A minibinder against Legionella 3-dehydroquinate synthase

The target was 3-dehydroquinate synthase from Legionella pneumophila.

Target sequence: MAKFELYAEVDVSISGHQYPVIICRNGLIDPELINRFITSKQVLIVTNRTVAPLYLGHLQSVLPSKQCDVVILEDGEEHKNQRSLSTIYDSLIQNKHHRDTSIIALGGGVIGDMAGFAASTYQRGVRFIQLPTTLLAQVDASVGGKTAINHPAGKNMIGSFYQPQAVIIDLNTLKTLPEREFRAGIAEMIKYALLVGGSFFERIQAVLQQGLTVHSPELPLLIAECCQVKAKIVEQDERESGVRALLNLGHTFAHALETYTDYKKWLHGEAVAIGLYCAAVLSEKKGLLDKPIVDQVEKMLIHAGLPHKIPNSIDLIQLRELMSLDKKIKNNCLRFVMIKKPGACYIDDSVTEDCLHNTLINVVEGEQK

Starting binder sequence: MFPRERVIRFYDNDGNNRRRISRLAFRLISIFRDDDDDDDDIPFVFAFISRDGKGRIVVTVVEIILSIRFDKRRR

Predicted structure:
């Protein structure tokens, strides 16, 4: 019999809500853990075609609920839309879910965002539990309460801030995660290393140099530490009016890269990895960050198996124009998260066009043209 | 309501390296302190070791935040 192993419990406290983030193994098949958070007579499990055959049956076998309905959505960001959301509502209404129901997100950030938005709006709010199955969702997407769907004219423009009753991270779900998806999640861990600095930055650097894998003994605590970092920031600034914006380190570049390639070339974490290197180079060119630290960031990305340079096939003028479409630009000013040193980041709206252009040229793979 | 508490618990299922876990948790809880001059929060971080009801070693790290109020507006 598979043994439940509990590694960490991170308390999140926001907007008068308190809930745990549980880091464990075999939690999805442990009735005691599941019954701690899911006591309702009705549940709806929202998952996707990739995750359902891996974990859905296991979860269903331990749920105490007399009624368990399932919505299986198509995989991918292109299905993070109103049609998929309507499928969730249709299931809830057709199966007569009452306001005491629980919606369970079993999947990555796409599933978490859609199920969370449905939970925030159905009956004007029902219980919501997250079971993130990707490294990126475990360290980033599942903590913080942002929910969303995409509109054809804009990513993540429709959504809500809605906190779950719990986040249960069963690390065994990473064993079936494709290696590329695992590496994409490491990008967000490198982001936290840069935001936090100090011994955390040094430890992440050392672990990556040794090779971080799903089997690494450090992984459970690193995930817990990332969750705690985000929980602290979200507690201070749930609605991203200040300090939470620092979590966008590298994301102005990453979003532009994703948009340029119509979301077809890179996973989100891969684009973030390139964006982190861009942010480091930009910070150096503005006279803030020392070159040896930029070199350390590059080495961390290489050791993580992540891209860090812009392909020379990308038109830098077009890429620059796409940055102006970042939904975070309030006054038509580009804003970047800058690094003075690991642990000392800030938001800058005074980056000149020449500084930005020279940064992009410096980051292009191969020839500087 | 004061003080505010932030809590993380680390569990050692196999009696492994408890001191290393404790030291790392200490450093992490205090790291994103906002240096905004309008924020008078003073964090205290401590950790302790206990056993839970199933015999697991638990390292509990607590950050207690004390808000010092001298003025309603300090911007």

All structures and outcomes here were computed rather than measured, and real binding may differ.

Round 1 changed the binder's Y to F at position 11, R to K at 20 and S to A at 30. Y11, in the first strand, lay against target L6, Y7 and A8 and shared a backbone hydrogen bond with Y7; the other two made no stable contact. The substitutions were predicted to weaken binding and were dropped. The variant could not be placed reliably on the target, leaving the cause unclear.

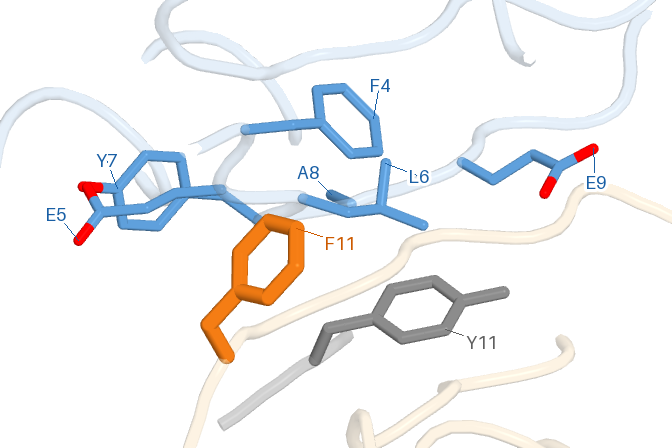
Y to F at position 11, overlaid on the earlier pose, with the old side chain gray, the new one orange and target residues F4 to E9 blue. The close-ups each come from a single predicted structure, whose polar contacts are dashed; a bond that most other predictions lack is treated as absent in the text.

Round 2 changed L to N at position 28 and R to S at 33, in the first helix. L28 rested on target E225, and R33 grazed target K232. Predicted binding went down against the starting design, which was retained. No dependable pose emerged. A polar asparagine may have packed less well than leucine, though neither substitution was tested alone.

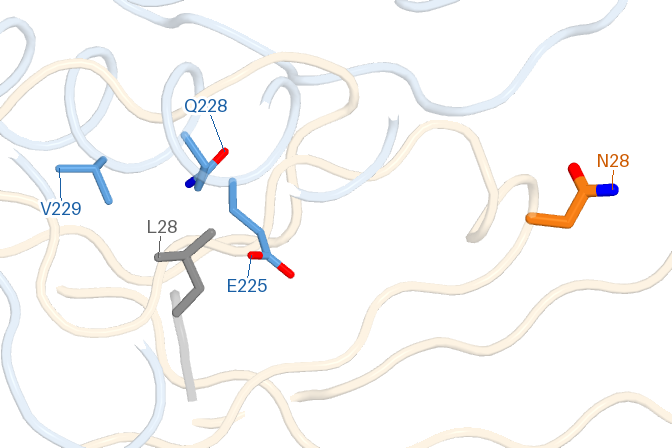
L to N at position 28, overlaid on the earlier pose near target E225, Q228 and V229.

Round 3 changed R to Y at position 9, S to E at 30 and F to L at 32. R9 paired its backbone with target E9 and formed a salt bridge with target D11, F32 leaned on target K232, and S30 had no steady partner. The set appeared detrimental to predicted binding and was discarded. The pose was uncertain, but tyrosine could not have replaced the arginine's charge.

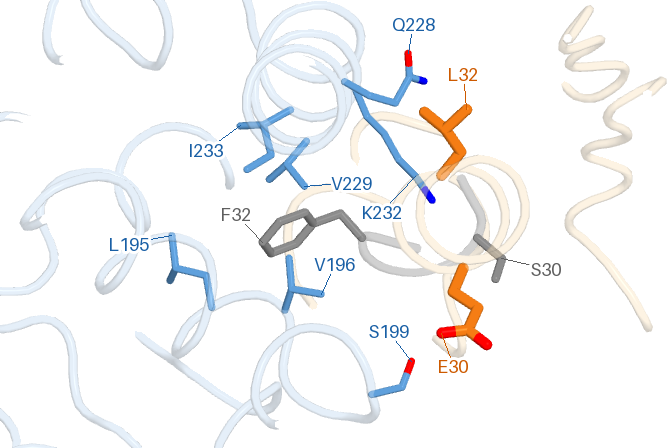
F to L at position 32 and S to E at 30, overlaid on the earlier pose near target V196, Q228 and K232.

Round 4 changed E to I at position 5, which had no lasting contact, and Y to F at 11, which lay along target L6 to A8. The pair was predicted to improve binding and gave the new working design. F11 kept the tyrosine's contacts and added target E9, while binder R27 gained a salt bridge with target E225. I5 made no steady contact, but isoleucine favors strands and may have stabilized this one. Since F11 had also appeared in round 1, its effect seemed to depend on the accompanying substitutions.

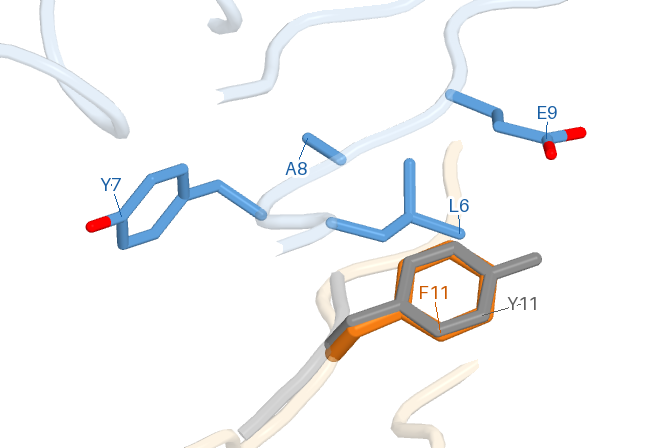
Y to F at position 11, beside target L6, Y7, A8 and E9.

Round 5 changed I to Y at position 8, R to Y at 9 and N to Y at 13. I8 nestled against target V10, A224 and Q228, R9 made salt bridges with target E9 and D11, and N13 hydrogen-bonded to the backbone of target L6. Predicted binding fell sharply, and the working design stood. No reliable complex was obtained. Crowding at position 8 and the lost charge at 9 were both plausible causes.

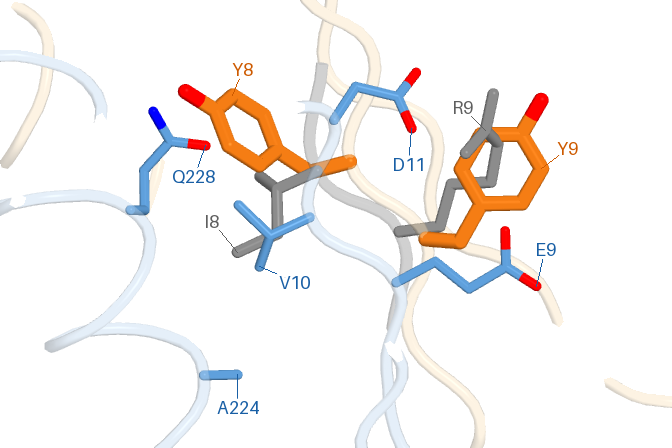
R to Y at position 9 and I to Y at 8, overlaid on the earlier pose near target E9, V10, D11, A224 and Q228.

Round 6 changed I to F at position 31, a helix site touching target F200, E225 and Q228. The substitution appeared beneficial to predicted binding and was carried forward. F31 kept those neighbors and reached target V229, suggesting that the larger ring filled the space between target helices better. Binder D34 also gained hydrogen bonds to target S199, and binder D35 a salt bridge with target K232.

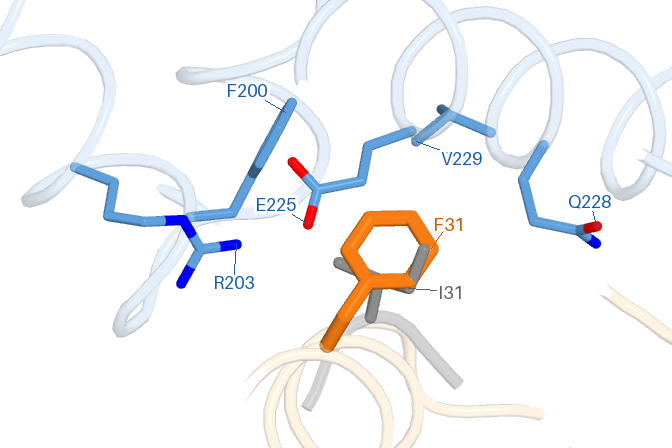
I to F at position 31, among target F200, E225, Q228 and V229.

Round 7 changed R to N at position 6, F to P at 11 and F to A at 31. R6 formed a salt bridge with target E235, F11 lay along target L6 to E9, and F31 occupied the site just described. The set was predicted to weaken binding greatly and was rejected. The pose was unresolved, and each substitution was suspect: asparagine removed a charge, proline lacked the backbone NH used in strand pairing, and alanine probably left a cavity.

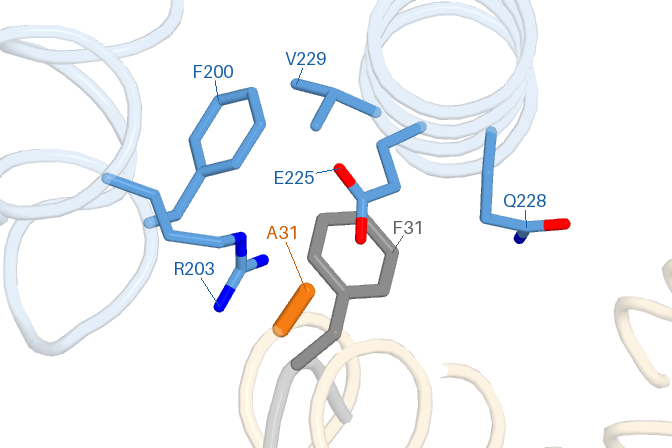
F to A at position 31, overlaid on the earlier pose near target F200, E225, Q228 and V229.

Round 8 changed R to Y at position 4, where the arginine lay against target E235. Predicted binding went down against the working design, which was retained. Y4 still touched E235, but binder D36 and D37 lost their bonds to target K232. A positive charge may have suited the neighboring glutamate better, although no salt bridge had been seen.

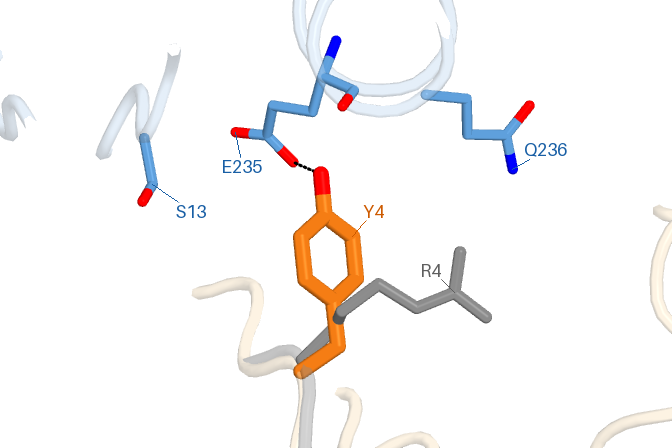
R to Y at position 4, near target S13, E235 and Q236.

Round 9 changed R to T at position 27. This helix arginine touched target L221 and formed a salt bridge with target E225, but also pressed against the like-charged target R203. The substitution appeared detrimental to predicted binding and was dropped. T27 touched only R203, and binder residues 35 to 37 lost contacts with target K232. Threonine, short and branched, may have suited the helix poorly.

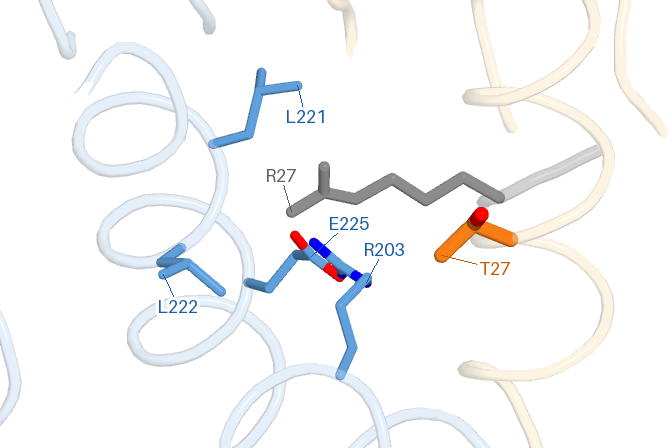
R to T at position 27, near target R203, L221 and E225.

Round 10 changed the same arginine, between target R203 and E225, from R to Q at position 27. This was predicted to improve binding and entered the working design. Q27 also touched only R203, while binder R6 and I8 gained contact with target Q228. Threonine and glutamine both removed the repulsion and the salt bridge, so charge alone could not explain the difference. Glutamine's length and greater preference for helices probably mattered.

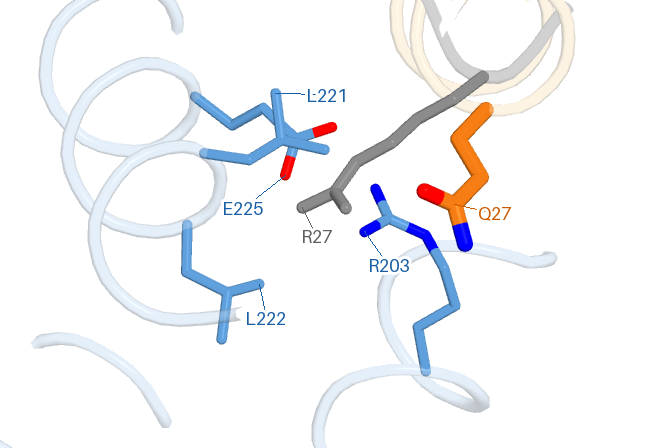
R to Q at position 27, near target R203, L221 and E225.

Round 11 changed N to S at position 13, D to S at 34 and R to F at 56. N13 and R56 both contacted target L6, while D34 hydrogen-bonded to target S199 and the backbone of target F200. Predicted binding dropped steeply, and the variant was set aside. Its placement was uncertain. Aspartate readily accepts hydrogen bonds from backbone at the start of a helix, and serine may have been too short to do so here, but this was not tested separately.

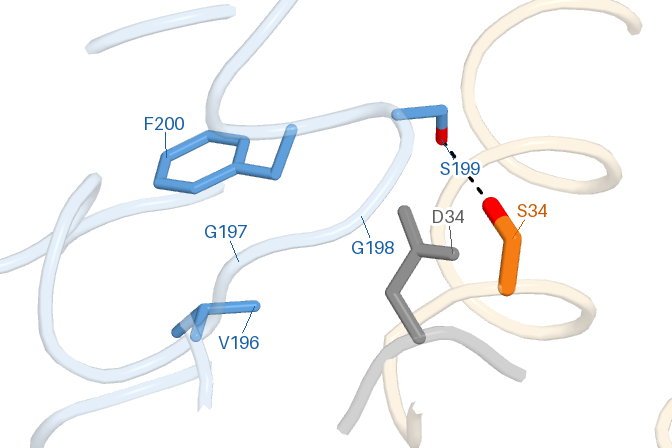
D to S at position 34, beside target G198, S199 and F200.

Round 12 changed R to A at position 19, D to L at 35 and D to N at 52. Of these, only D35 touched the target, at V196 and K232, forming a salt bridge with the lysine. The set appeared beneficial to predicted binding and was adopted. L35 lay against target V229 and K232 and kept a backbone hydrogen bond to the latter; A19 and N52 made no stable contact. Nonpolar packing may have outweighed the salt bridge, though the gain belonged to the three together.

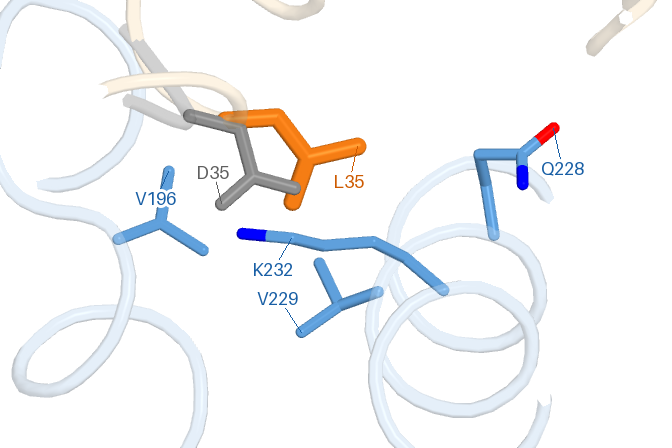
D to L at position 35, near target V196, V229 and K232.

Round 13 changed R to Q at position 6, F to Y at 10 and D to Y at 37. R6 touched target Q228 and K232 and paired with E235, F10 sat against target Y7, A8, P220 and L221, and D37 brushed target G343. The set was predicted to weaken binding greatly and was discarded. Q6 hydrogen-bonded to Q228 and E235, Y10 kept only Y7 and L221, and Y37 skimmed K232. The lost salt bridge and a hydroxyl in a largely nonpolar site were likely liabilities.

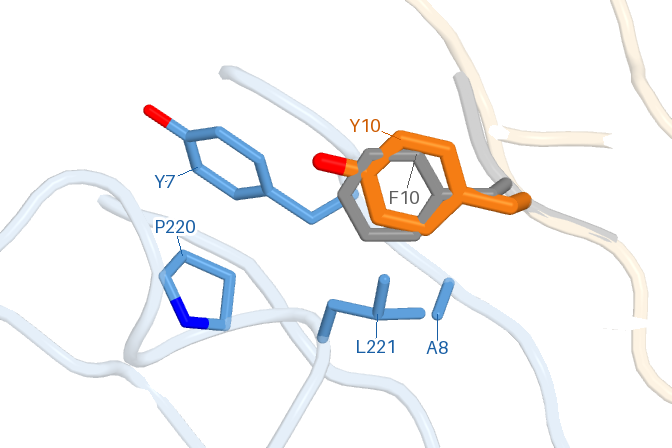
F to Y at position 10, near target Y7, A8, P220 and L221.

Round 14 changed V to T at position 7, F to L at 10 and K to H at 72. V7 paired its backbone with target D11, F10 sat between target Y7 and L221, and K72 had no steady partner. Predicted binding went up, and the variant became the working design. T7 kept the pairing, L10 touched the target only lightly, and H72 made no stable contact. Threonine may have suited the acidic D11 while preserving the strand, but the contacts did not explain the gain.

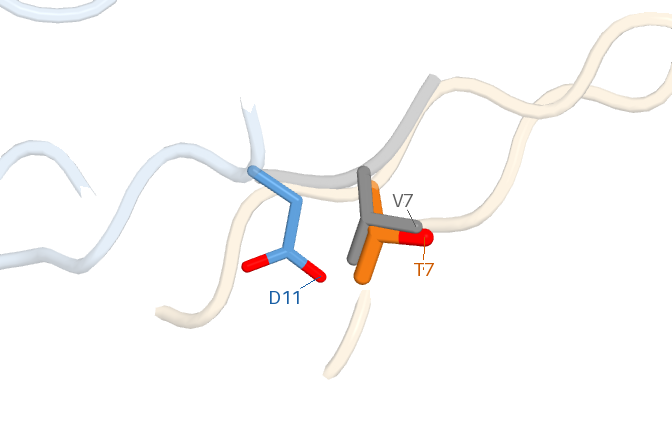
V to T at position 7, beside target D11.

Round 15 changed R to G at position 6, the partner of target E235, and L to F at 10, which grazed target Y7, A8 and L221. The pair appeared detrimental to predicted binding and was dropped. F10 regained its fuller packing, including target P220, while G6 merely brushed target Q228. The lost salt bridge and glycine's flexibility in a strand offered the likelier explanation.

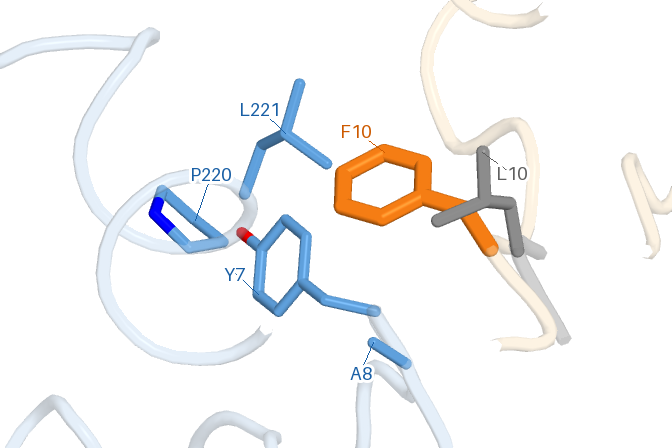
L to F at position 10, near target Y7, A8, P220 and L221.

Round 16 changed R to Y at position 4, R to G at 6 and S to A at 22. R4 now lay against the like-charged target R239, R6 paired with target E235, and S22 made no steady contact. The set was predicted to weaken binding and was not kept. Y4 hydrogen-bonded to target Q228 and touched K232 and E235, G6 again only brushed Q228, and A22 found no partner. The tyrosine's new contacts apparently could not make up for the two arginines.

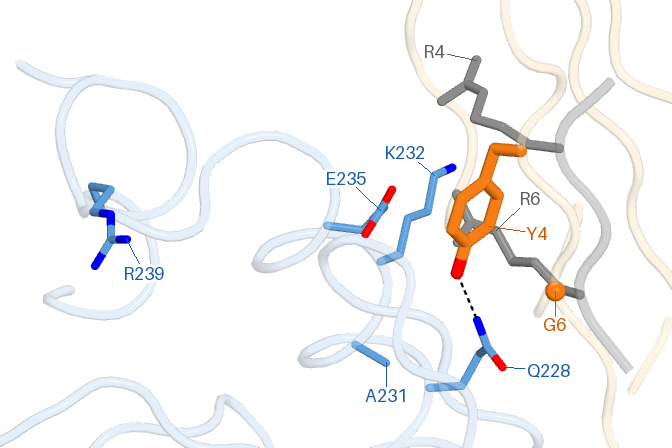
R to Y at position 4 and R to G at 6, near target Q228, K232, E235 and R239.

The best design was that of round 14, which accumulated the substitutions of rounds 4, 6, 10, 12 and 14. It had a confidently modelled interface and was predicted to bind far better than the starting design.

Final binder sequence: MFPRIRTIRLFDNDGNNRARISRLAFQLISFFRDLDDDDDDIPFVFAFISRNGKGRIVVTVVEIILSIRFDHRRR

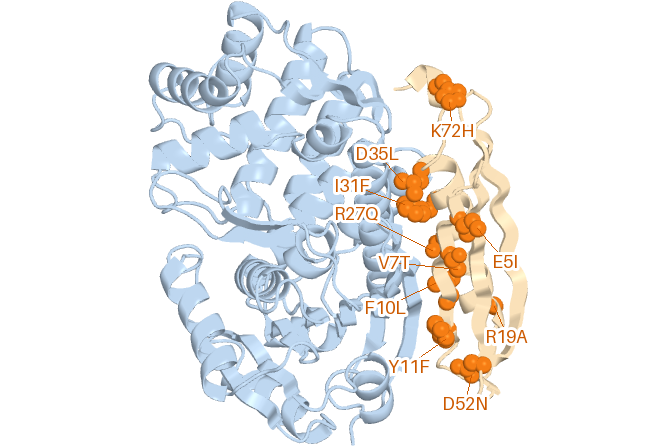
The final complex, with the target pale blue, the binder pale orange and side chains that differ from the start as orange spheres.

For this target, the predictions favored a binder strand paired through positions 7, 9 and 11 with target D11, E9 and Y7. Along it they favored arginine at 9 for target E9 and D11, arginine at 6 for target E235, isoleucine at 8 against target V10, and phenylalanine at 11, with a nonpolar residue at 10. On the binder helix, the clearest preferences, each tested alone, were phenylalanine at 31 between target F200 and V229 and glutamine at 27 beside target R203. The favored design also had leucines at 24 and 28 on target L221, aspartate at 34 for target S199, and leucine at 35 against target V229 and K232.

The predictions disfavored tyrosine at binder position 4 and threonine at 27. On the weaker evidence of combined substitutions, they also argued against losing the arginine at 6 or 9, placing glycine or proline in the pairing strand, putting tyrosine at 8 or 10, and shrinking the side chain at 31 or 34.